The target is an addiction module toxin of the RelE/StbE family, from the Microgenomates group.

Target sequence: MSQSYQVEYLPLTEKFFKKHPANLCSQILEKVDLVARDPFAPNSNLTQLKDPISGFRLRIGDFRIIYVLDKENRRLVVVKIDHRSSVYKP

Starting nanobody, numbered sequentially along the chain: EVQLVESGGGLVQAGGSLRLSCAASGSISSIDIMGWYRQAPGKQRVVVASIDDDGDAGYSNSVKGRFTISRDNAKNTVYLQMNSLKPEDTAVYYCWLLNSDDRFYWGQGTQVTVSS

Folding the sequences together gives this model.
Amino acid sequence: MSQSYQVEYLPLTEKFFKKHPANLCSQILEKVDLVARDPFAPNSNLTQLKDPISGFRLRIGDFRIIYVLDKENRRLVVVKIDHRSSVYKP
Amino acid sequence: EVQLVESGGGLVQAGGSLRLSCAASGSISSIDIMGWYRQAPGKQRVVVASIDDDGDAGYSNSVKGRFTISRDNAKNTVYLQMNSLKPEDTAVYYCWLLNSDDRFYWGQGTQVTVSS
Repeated sequence: MSQSYQVEYLPLTEKFFKKHPANLCSQILEKVDLVARDPFAPNSNLTQLKDPISGFRLRIGDFRIIYVLDKENRRLVVVKIDHRSSVYKP
Repeated sequence: EVQLVESGGGLVQAGGSLRLSCAASGSISSIDIMGWYRQAPGKQRVVVASIDDDGDAGYSNSVKGRFTISRDNAKNTVYLQMNSLKPEDTAVYYCWLLNSDDRFYWGQGTQVTVSS
């Protein structure tokens, strides 16, 4: 049984890709694709978010990617791409 | 925690309009992103629209130009104005949000049925 997931980017993430240099965007796309090939492999840059859904945070340099796994359809849905910031935690 | 309550679904003829709303309540600190997805019988769950805290919206290609998402941050409420409805839009519509604590929340869904 394949563990490869199809990557889907929510349209809102297009805003991020339009604002940032092509080399950064390519790095993000590539790293997300690697995660999607085996989403359950050990990864020190990956943190599982608290319930109620299968959400994850992936660190890439100064950026973080928030995604969810739609296990029923084997999709990795990128919800948000953001700068890391201590301000985001209460 | 956070509870989401959808409303506004129902039966409508093709070409008609519906407005969905979804109110978030509970332990809300701030809401990063709100959105809608839908699932028709026997079909995959698909994202319909999303809107961030700056009010920037995104839409799937199948609904662009017909649906408009908006949010009222004071009420923690997201809306989906659905115009020019087609039978293909028939589905259960779910709202969702990403809270600033990096937690996702989902509603119970509201049925939208578009008859020809």

All structures and binding effects described here are computed, not measured.

## Mutant 1: Ile33Trp/Asp102Met

The starting nanobody is the reference until a mutant beats it. Its Ile33, in CDR1, rests on the target's Leu12, Val79 and Lys80. Its Asp102, in CDR3, touches the target's Leu49 and forms salt bridges with Arg57 and Arg64.

With Ile33Trp/Asp102Met, predicted affinity falls, and no reliable binding mode emerges. Tryptophan may be too bulky, and methionine cannot form salt bridges, but the two effects cannot be separated.

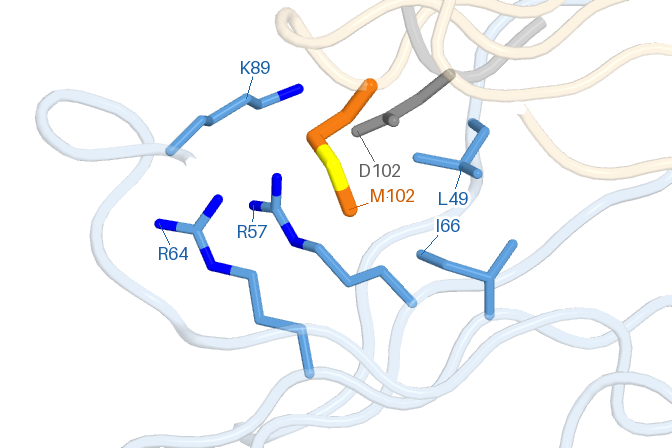
Asp102Met near the target's Leu49, Arg57 and Arg64, with the old side chain gray, the new one orange and target residues blue. Each close-up shows one of several predicted models, with close polar atoms joined by dashes; the description keeps to bonds found in a majority of the models.

## Mutant 2: Asp102Arg

This substitution reverses the charge facing the target's Arg57 and Arg64. As a result, predicted affinity is lost, and the binder's placement becomes uncertain. A positive side chain is probably repelled by the arginines that aspartate attracted.

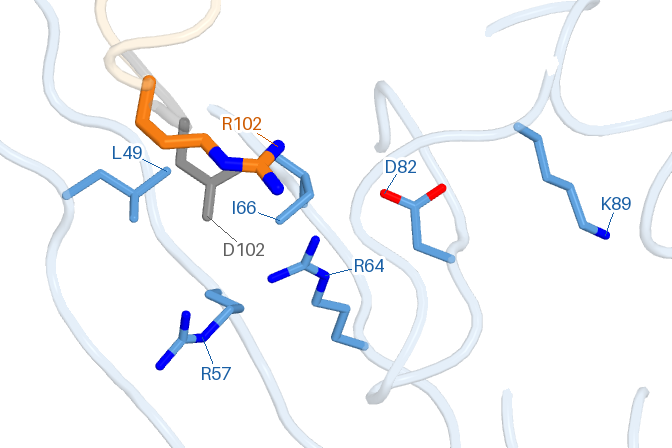
Asp102Arg with the target's Arg57, Arg64 and Asp82.

## Mutant 3: Asp54Glu/Tyr59Trp

In CDR2, Asp54 forms a salt bridge with the target's Lys15, while Tyr59 grazes its Pro11. When both substitutions are modeled, the complex is essentially unaffected, so the reference stays.

Glu54 only brushes Lys15, Trp59 remains marginal, and the binder's Asp52 slips off the target's Leu12. The lost bridge may be dispensable because two other CDR2 aspartates also serve Lys15.

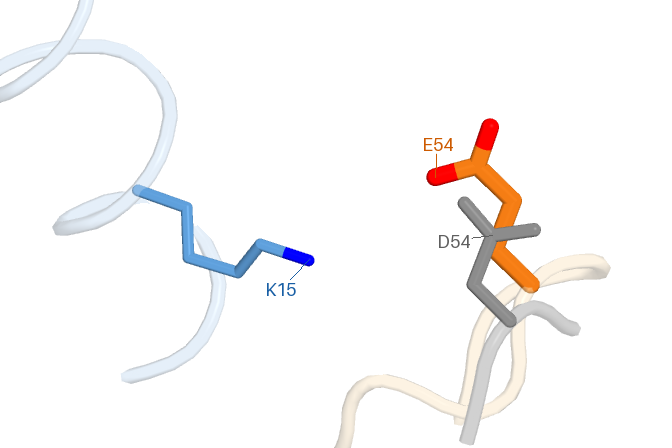
Asp54Glu beside the target's Lys15.

## Mutant 4: Asp56Ser/Gly58Lys

The binder's Asp56 also pairs with the target's Lys15, and Gly58 lies at the edge of the target's Pro11 and Leu12. Through these substitutions, predicted affinity drops, leaving no dependable model of the complex. Removing an acid and adding a base near Lys15 could hurt, as could crowding at position 58.

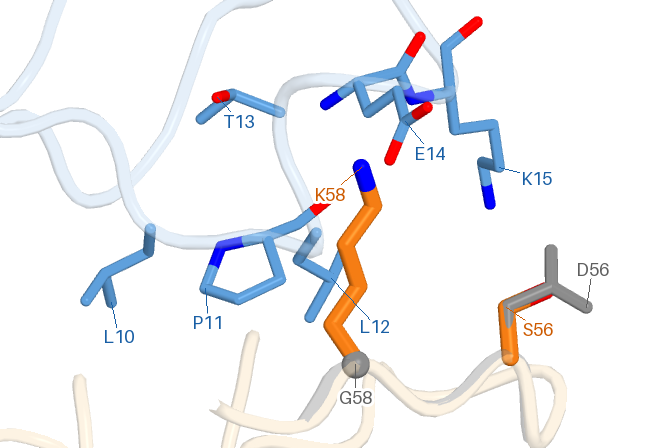
Asp56Ser/Gly58Lys laid onto the reference pose, beside the target's Pro11, Leu12 and Lys15.

## Mutant 5: Gly58Ile

Here the glycine near the target's Pro11 and Leu12 is replaced alone. The result is a predicted loss of affinity, with no well-defined docking. Both replacements for Gly58 are large, so space may be short here, or the backbone may need glycine's flexibility.

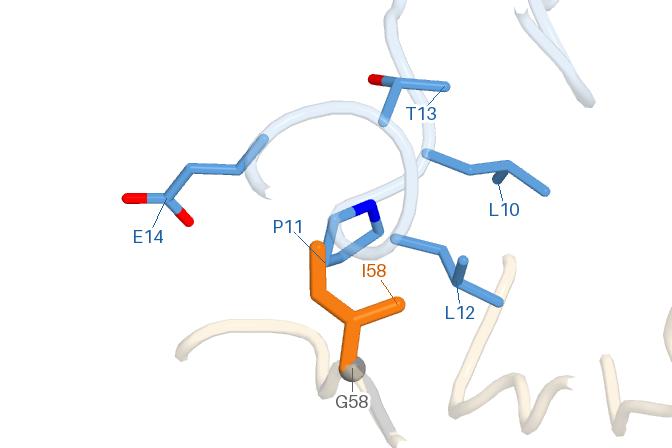
Gly58Ile laid onto the reference pose, near the target's Pro11 and Leu12.

## Mutant 6: Asp56Glu

The binder's Asp56, bridged to the target's Lys15, grows by one carbon. In the model, the complex is about as stable as before, and the substitution is not kept. Glu56 lies against Lys15 without the salt bridge, perhaps compensating through packing and its retained negative charge.

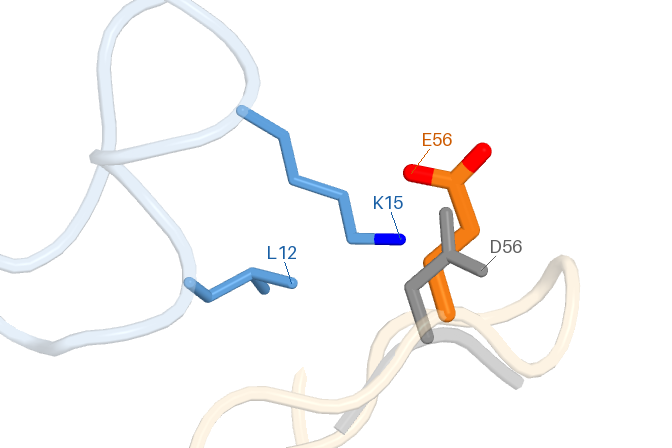
Asp56Glu with the target's Leu12 and Lys15.

## Mutant 7: Ser50Met/Asp56Glu

Ser50, in CDR2, has only glancing contact with the target's Leu12, while Asp56 pairs with its Lys15. With both replaced, predicted affinity holds steady and the reference stands.

The binder does shift, however. Met50 reaches the target's Leu10 and Val79, Glu56 moves to its Pro11, and new contacts form with its Pro52 and Ile53. Meanwhile, the framework residues Gln44, Arg45 and Val47 let go of the target's Asn73, Arg75 and Leu10, respectively. Gains and losses appear to cancel.

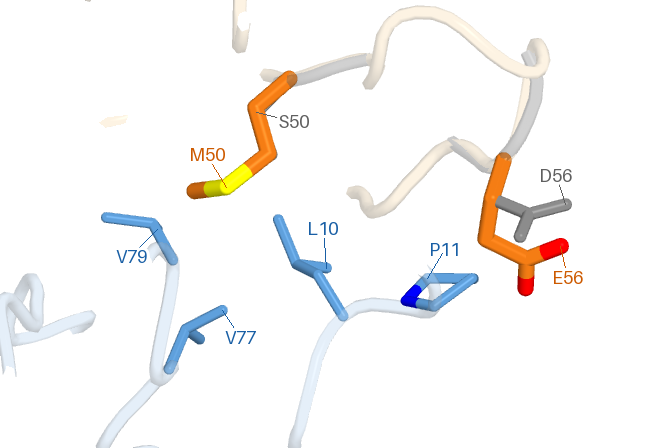
Ser50Met/Asp56Glu near the target's Leu10, Pro11 and Val79, with the old binder laid onto the new pose.

## Mutant 8: Ile33Leu/Arg103Leu

The binder's Ile33 touches the target's Leu12, Val79 and Lys80, and Arg103 in CDR3 leans on the target's Lys50. Predicted affinity is neither gained nor lost, and neither leucine is kept.

Leu33 retains Val79 and Lys80, while Leu103 finds no steady partner. Contacts elsewhere with the target's Leu12, Ile66 and Arg75 also disappear. These losses do not explain the unchanged outcome.

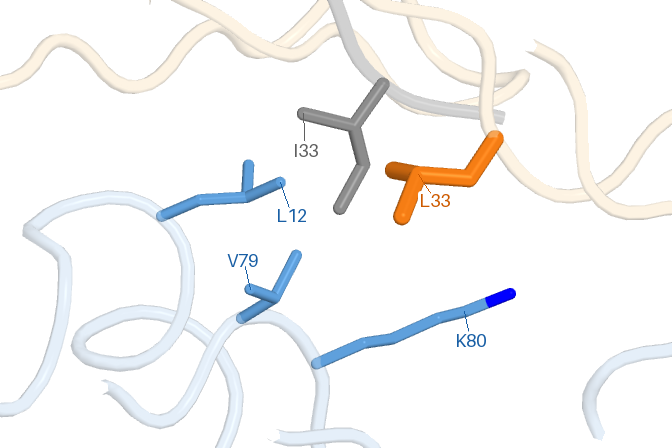
Ile33Leu against the target's Leu12, Val79 and Lys80.

## Mutant 9: Asp101Asn/Asp102Glu

In CDR3, Asp101 skims the target's Lys89, and Asp102 touches its Leu49 while bridging Arg57 and Arg64. When the pair is modeled, the complex is stabilized, and this mutant becomes the reference.

Glu102 keeps both salt bridges and the Leu49 contact, and adds packing against the target's Arg57 and Ile66. Asn101 has no lasting contact. Glutamate's extra reach is a plausible explanation, although neither substitution is tested alone.

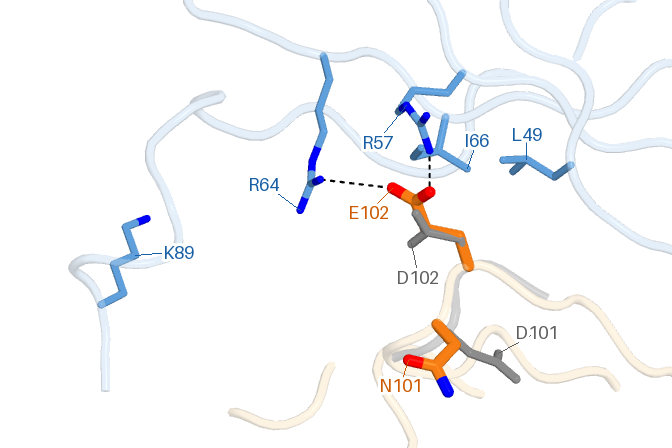
Asp101Asn/Asp102Glu with the target's Leu49, Arg57, Arg64, Ile66 and Lys89.

## Mutant 10: Ile33Ala/Tyr59Val

In the new reference, Ile33 sits on the target's Leu12 and Lys80, and Tyr59 is just within reach of its Pro11. With both side chains shortened, predicted affinity falls sharply and no trustworthy pose remains. Alanine probably leaves a hydrophobic gap, though Val59 may share the blame.

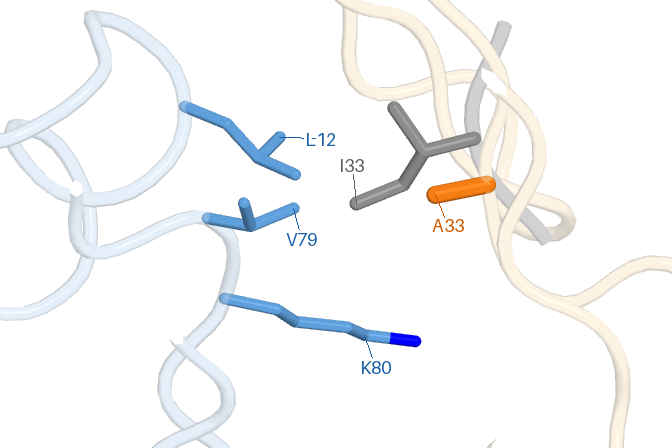
Ile33Ala facing the target's Leu12, Val79 and Lys80.

## Mutant 11: Ile51Leu/Asp52Asn

In CDR2, Ile51 brushes the target's Leu12 and Asp52 forms a salt bridge with its Lys15. These substitutions result in a loss of predicted affinity.

Leu51 makes no consistent contact, and Asn52 lies on Leu12 with the bridge gone. Asparagine is shaped much like aspartate, which suggests that charge matters here, although Leu51 could also contribute.

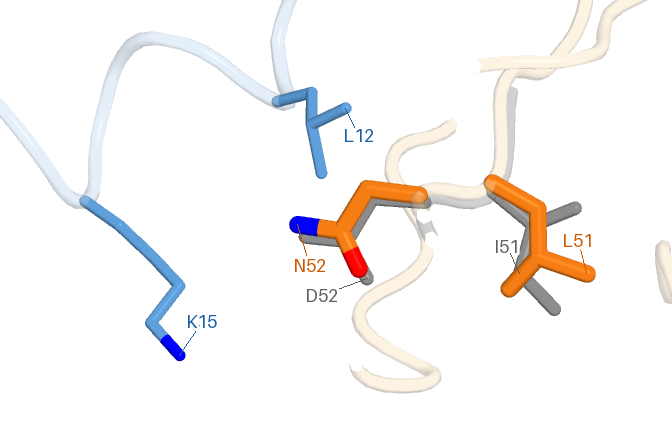
Ile51Leu/Asp52Asn near the target's Leu12 and Lys15.

## Mutant 12: Asp52Ala/Phe104Tyr

The binder's Asp52 pairs with the target's Lys15. Phe104, in CDR3, covers a nonpolar patch made of the target's Ile53, Gly55, Ile66, Val68 and Val79. With the two substitutions, the modeled complex is strongly destabilized.

Ala52 only grazes the target's Leu12, Tyr104 loses Gly55 and Ile66, and the binder's Trp96 leaves Val79. New contacts elsewhere with the target's Glu8 and Leu12 do not make up for this. Both the missing charge and a hydroxyl in a nonpolar site are likely costs.

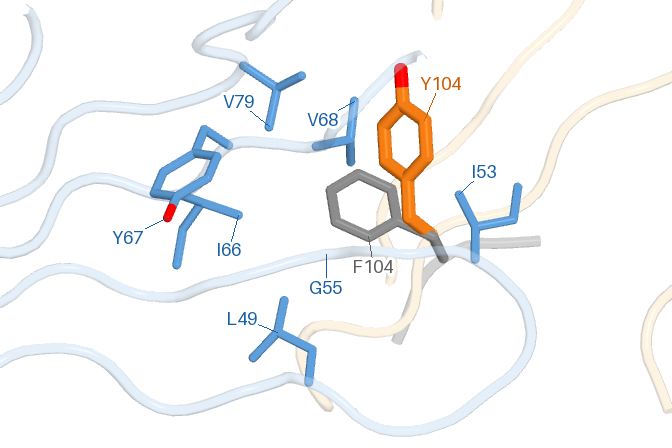
Phe104Tyr among the target's Ile53, Gly55, Ile66, Val68 and Val79.

## Mutant 13: Leu98Asp/Phe104Leu

Leu98, in CDR3, lightly touches the target's Ile66 and Val79, at the edge of the patch under Phe104. Through this pair, predicted affinity drops steeply, and the binder has no clear placement. Leucine probably covers less of the patch than a ring does, while aspartate brings a charge against nonpolar surface.

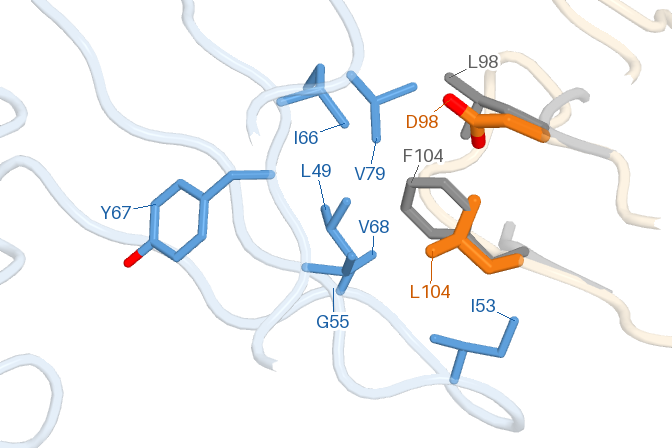
Leu98Asp/Phe104Leu laid onto the reference pose, by the target's Ile53, Ile66, Val68 and Val79.

## Mutant 14: Asp52His/Ala57Leu

In CDR2, Asp52 bridges to the target's Lys15, and Ala57 makes slight contact with its Leu12. A great deal of predicted affinity is lost, and no convincing complex forms. All three mutants that neutralize position 52 fare worse, which points to its charge, though each carries a second substitution.

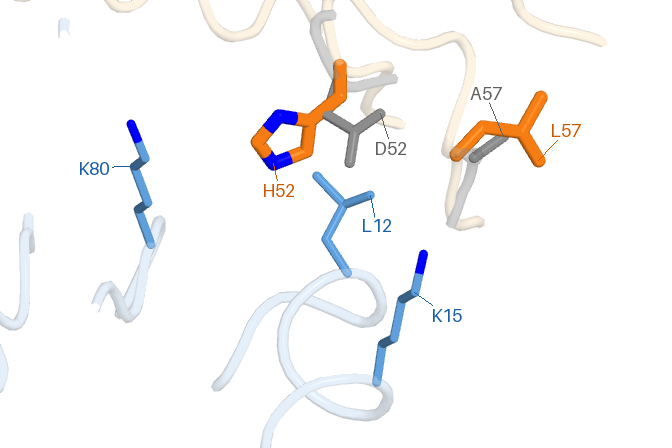
Asp52His/Ala57Leu with the target's Leu12, Lys15 and Lys80.

## Mutant 15: Tyr59Phe/Arg103Met

The binder's Tyr59 skims the target's Pro11. Arg103 rests on the target's Lys50 and now also hydrogen-bonds to the backbone of its Asp51. When the pair is modeled, the complex is destabilized.

Phe59 stays peripheral, and Met103 touches Lys50 and Asp51 without the hydrogen bond. That loss may matter, but leucine was tolerated here in mutant 8, whose reference lacked the bond.

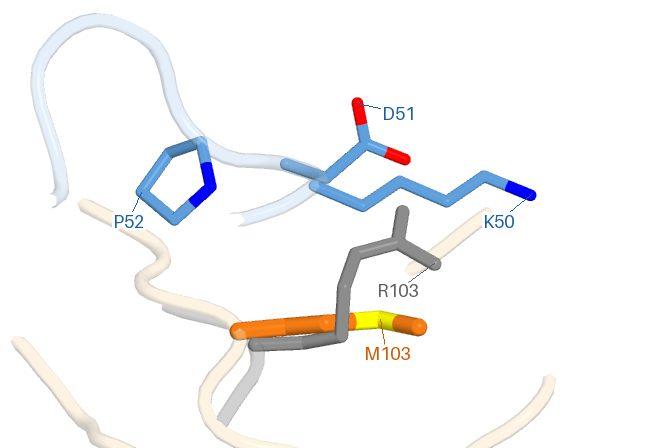
Arg103Met beside the target's Lys50, Asp51 and Pro52.

## Mutant 16: Asp32Glu

Asp32, in CDR1, both packs against the target's Lys80 and forms a salt bridge with it. With glutamate in its place, predicted affinity falls. The bridge survives but the packing does not, so the longer chain may fit less snugly in this reference.

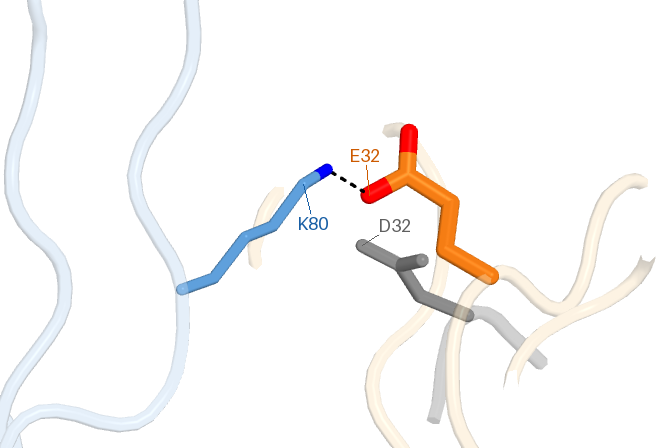
Asp32Glu next to the target's Lys80.

## Mutant 17: Leu98Phe

The binder's Leu98 only just reaches the target's Ile66 and Val79. As a result of Leu98Phe, predicted affinity is gained, and the mutant takes over as the reference.

Phe98 settles against Ile66, while the binder's Glu102 gives up its own contact there. The larger ring probably fills nonpolar space that leucine left open.

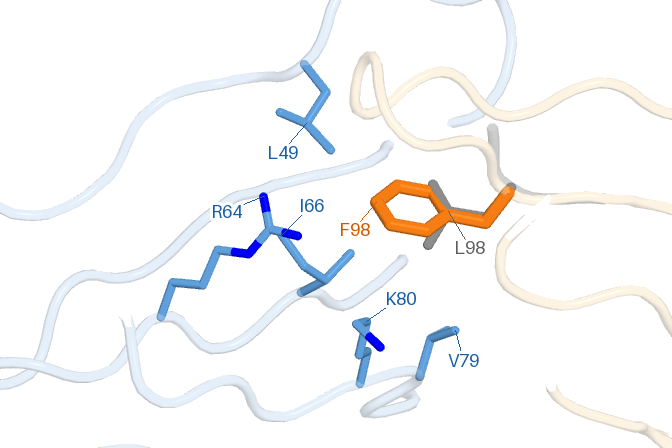
Leu98Phe among the target's Leu49, Ile66, Val79 and Lys80.

## Mutant 18: Ile33Phe/Asp56Gln

The binder's Ile33 lies on the target's Leu12 and Lys80, and Asp56 pairs with its Lys15. In the model, the complex is severely destabilized and has no settled arrangement. As with tryptophan, a ring may be too large for position 33, though glutamine also removes a charge near Lys15.

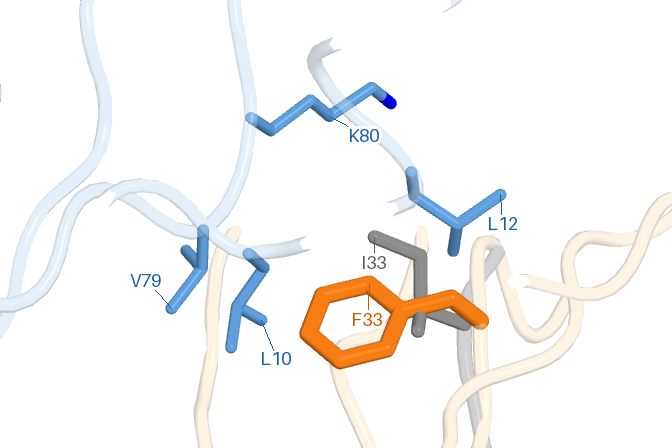
Ile33Phe with the target's Leu10, Leu12, Val79 and Lys80.

## Mutant 19: Asp32Glu/Ala57Thr

The binder's Asp32 packs and pairs with the target's Lys80, close to the like-charged target Asp82. Ala57 grazes the target's Leu12. Through these substitutions, predicted affinity rises, making this mutant the reference.

Glu32 switches its salt bridge to the target's Arg64, still resting on Lys80 and still near Asp82. Thr57 remains marginal. The binder's Ile33 trades Lys80 for Val79, and its Gln44 meets the target's Arg75. Asp32Glu alone was unfavorable in mutant 16, so the gain may depend on Thr57, on the recently added Phe98, or on both.

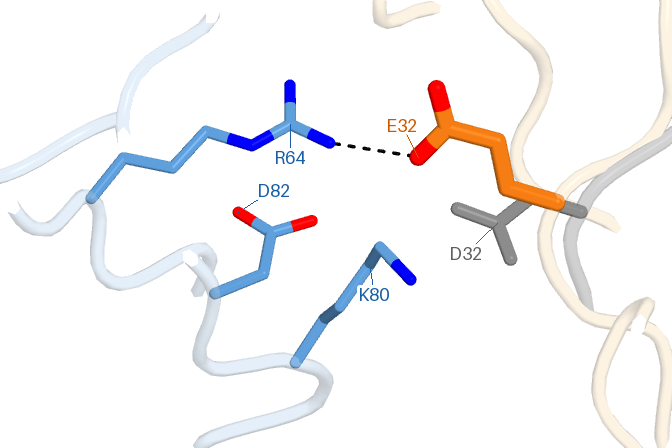
Asp32Glu with the target's Arg64, Lys80 and Asp82.

## What the predictions favor

The best design is mutant 19, which carries Asp32Glu/Ala57Thr/Leu98Phe/Asp101Asn/Asp102Glu. It is predicted to bind far better than the starting nanobody, with a confidently modeled interface.

Final sequence: EVQLVESGGGLVQAGGSLRLSCAASGSISSIEIMGWYRQAPGKQRVVVASIDDDGDTGYSNSVKGRFTISRDNAKNTVYLQMNSLKPEDTAVYYCWLFNSNERFYWGQGTQVTVSS

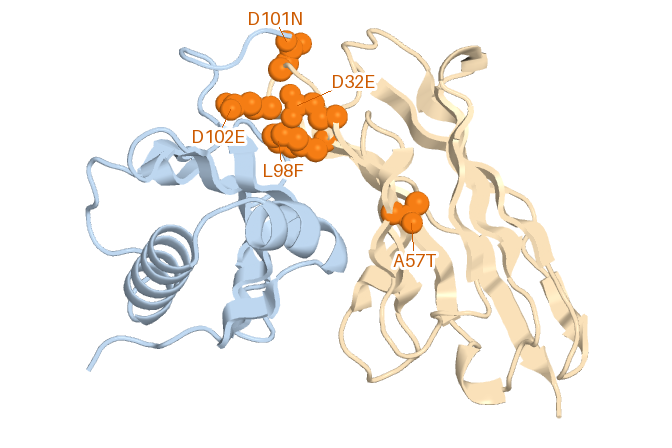
The final complex, with the target pale blue, the binder pale orange and side chains that differ from the start as orange spheres.

The predictions favor a hydrophobic center flanked by acids. The binder's Trp96, Phe98 and Phe104 together cover the target's Leu10, Gly55, Ile66, Val68 and Val79. Phenylalanine is the preferred residue tried at both 98 and 104, and binder position 33 suits a medium aliphatic side chain beside the target's Leu12 and Val79.

Around this center, the binder needs an acid at 102 for the target's Arg57 and Arg64, with glutamate in the best design. Glu32 can join it at Arg64, depending on context. The CDR2 aspartates at 52, 54 and 56 surround the target's Lys15, and Asp52 looks the most important to keep.

The models argue against a positive charge at binder position 102 and a bulky residue in place of Gly58. With less certainty, because the evidence comes from paired substitutions, they also disfavor neutralizing Asp52, putting alanine or an aromatic ring at 33, and bringing polar groups onto the nonpolar patch.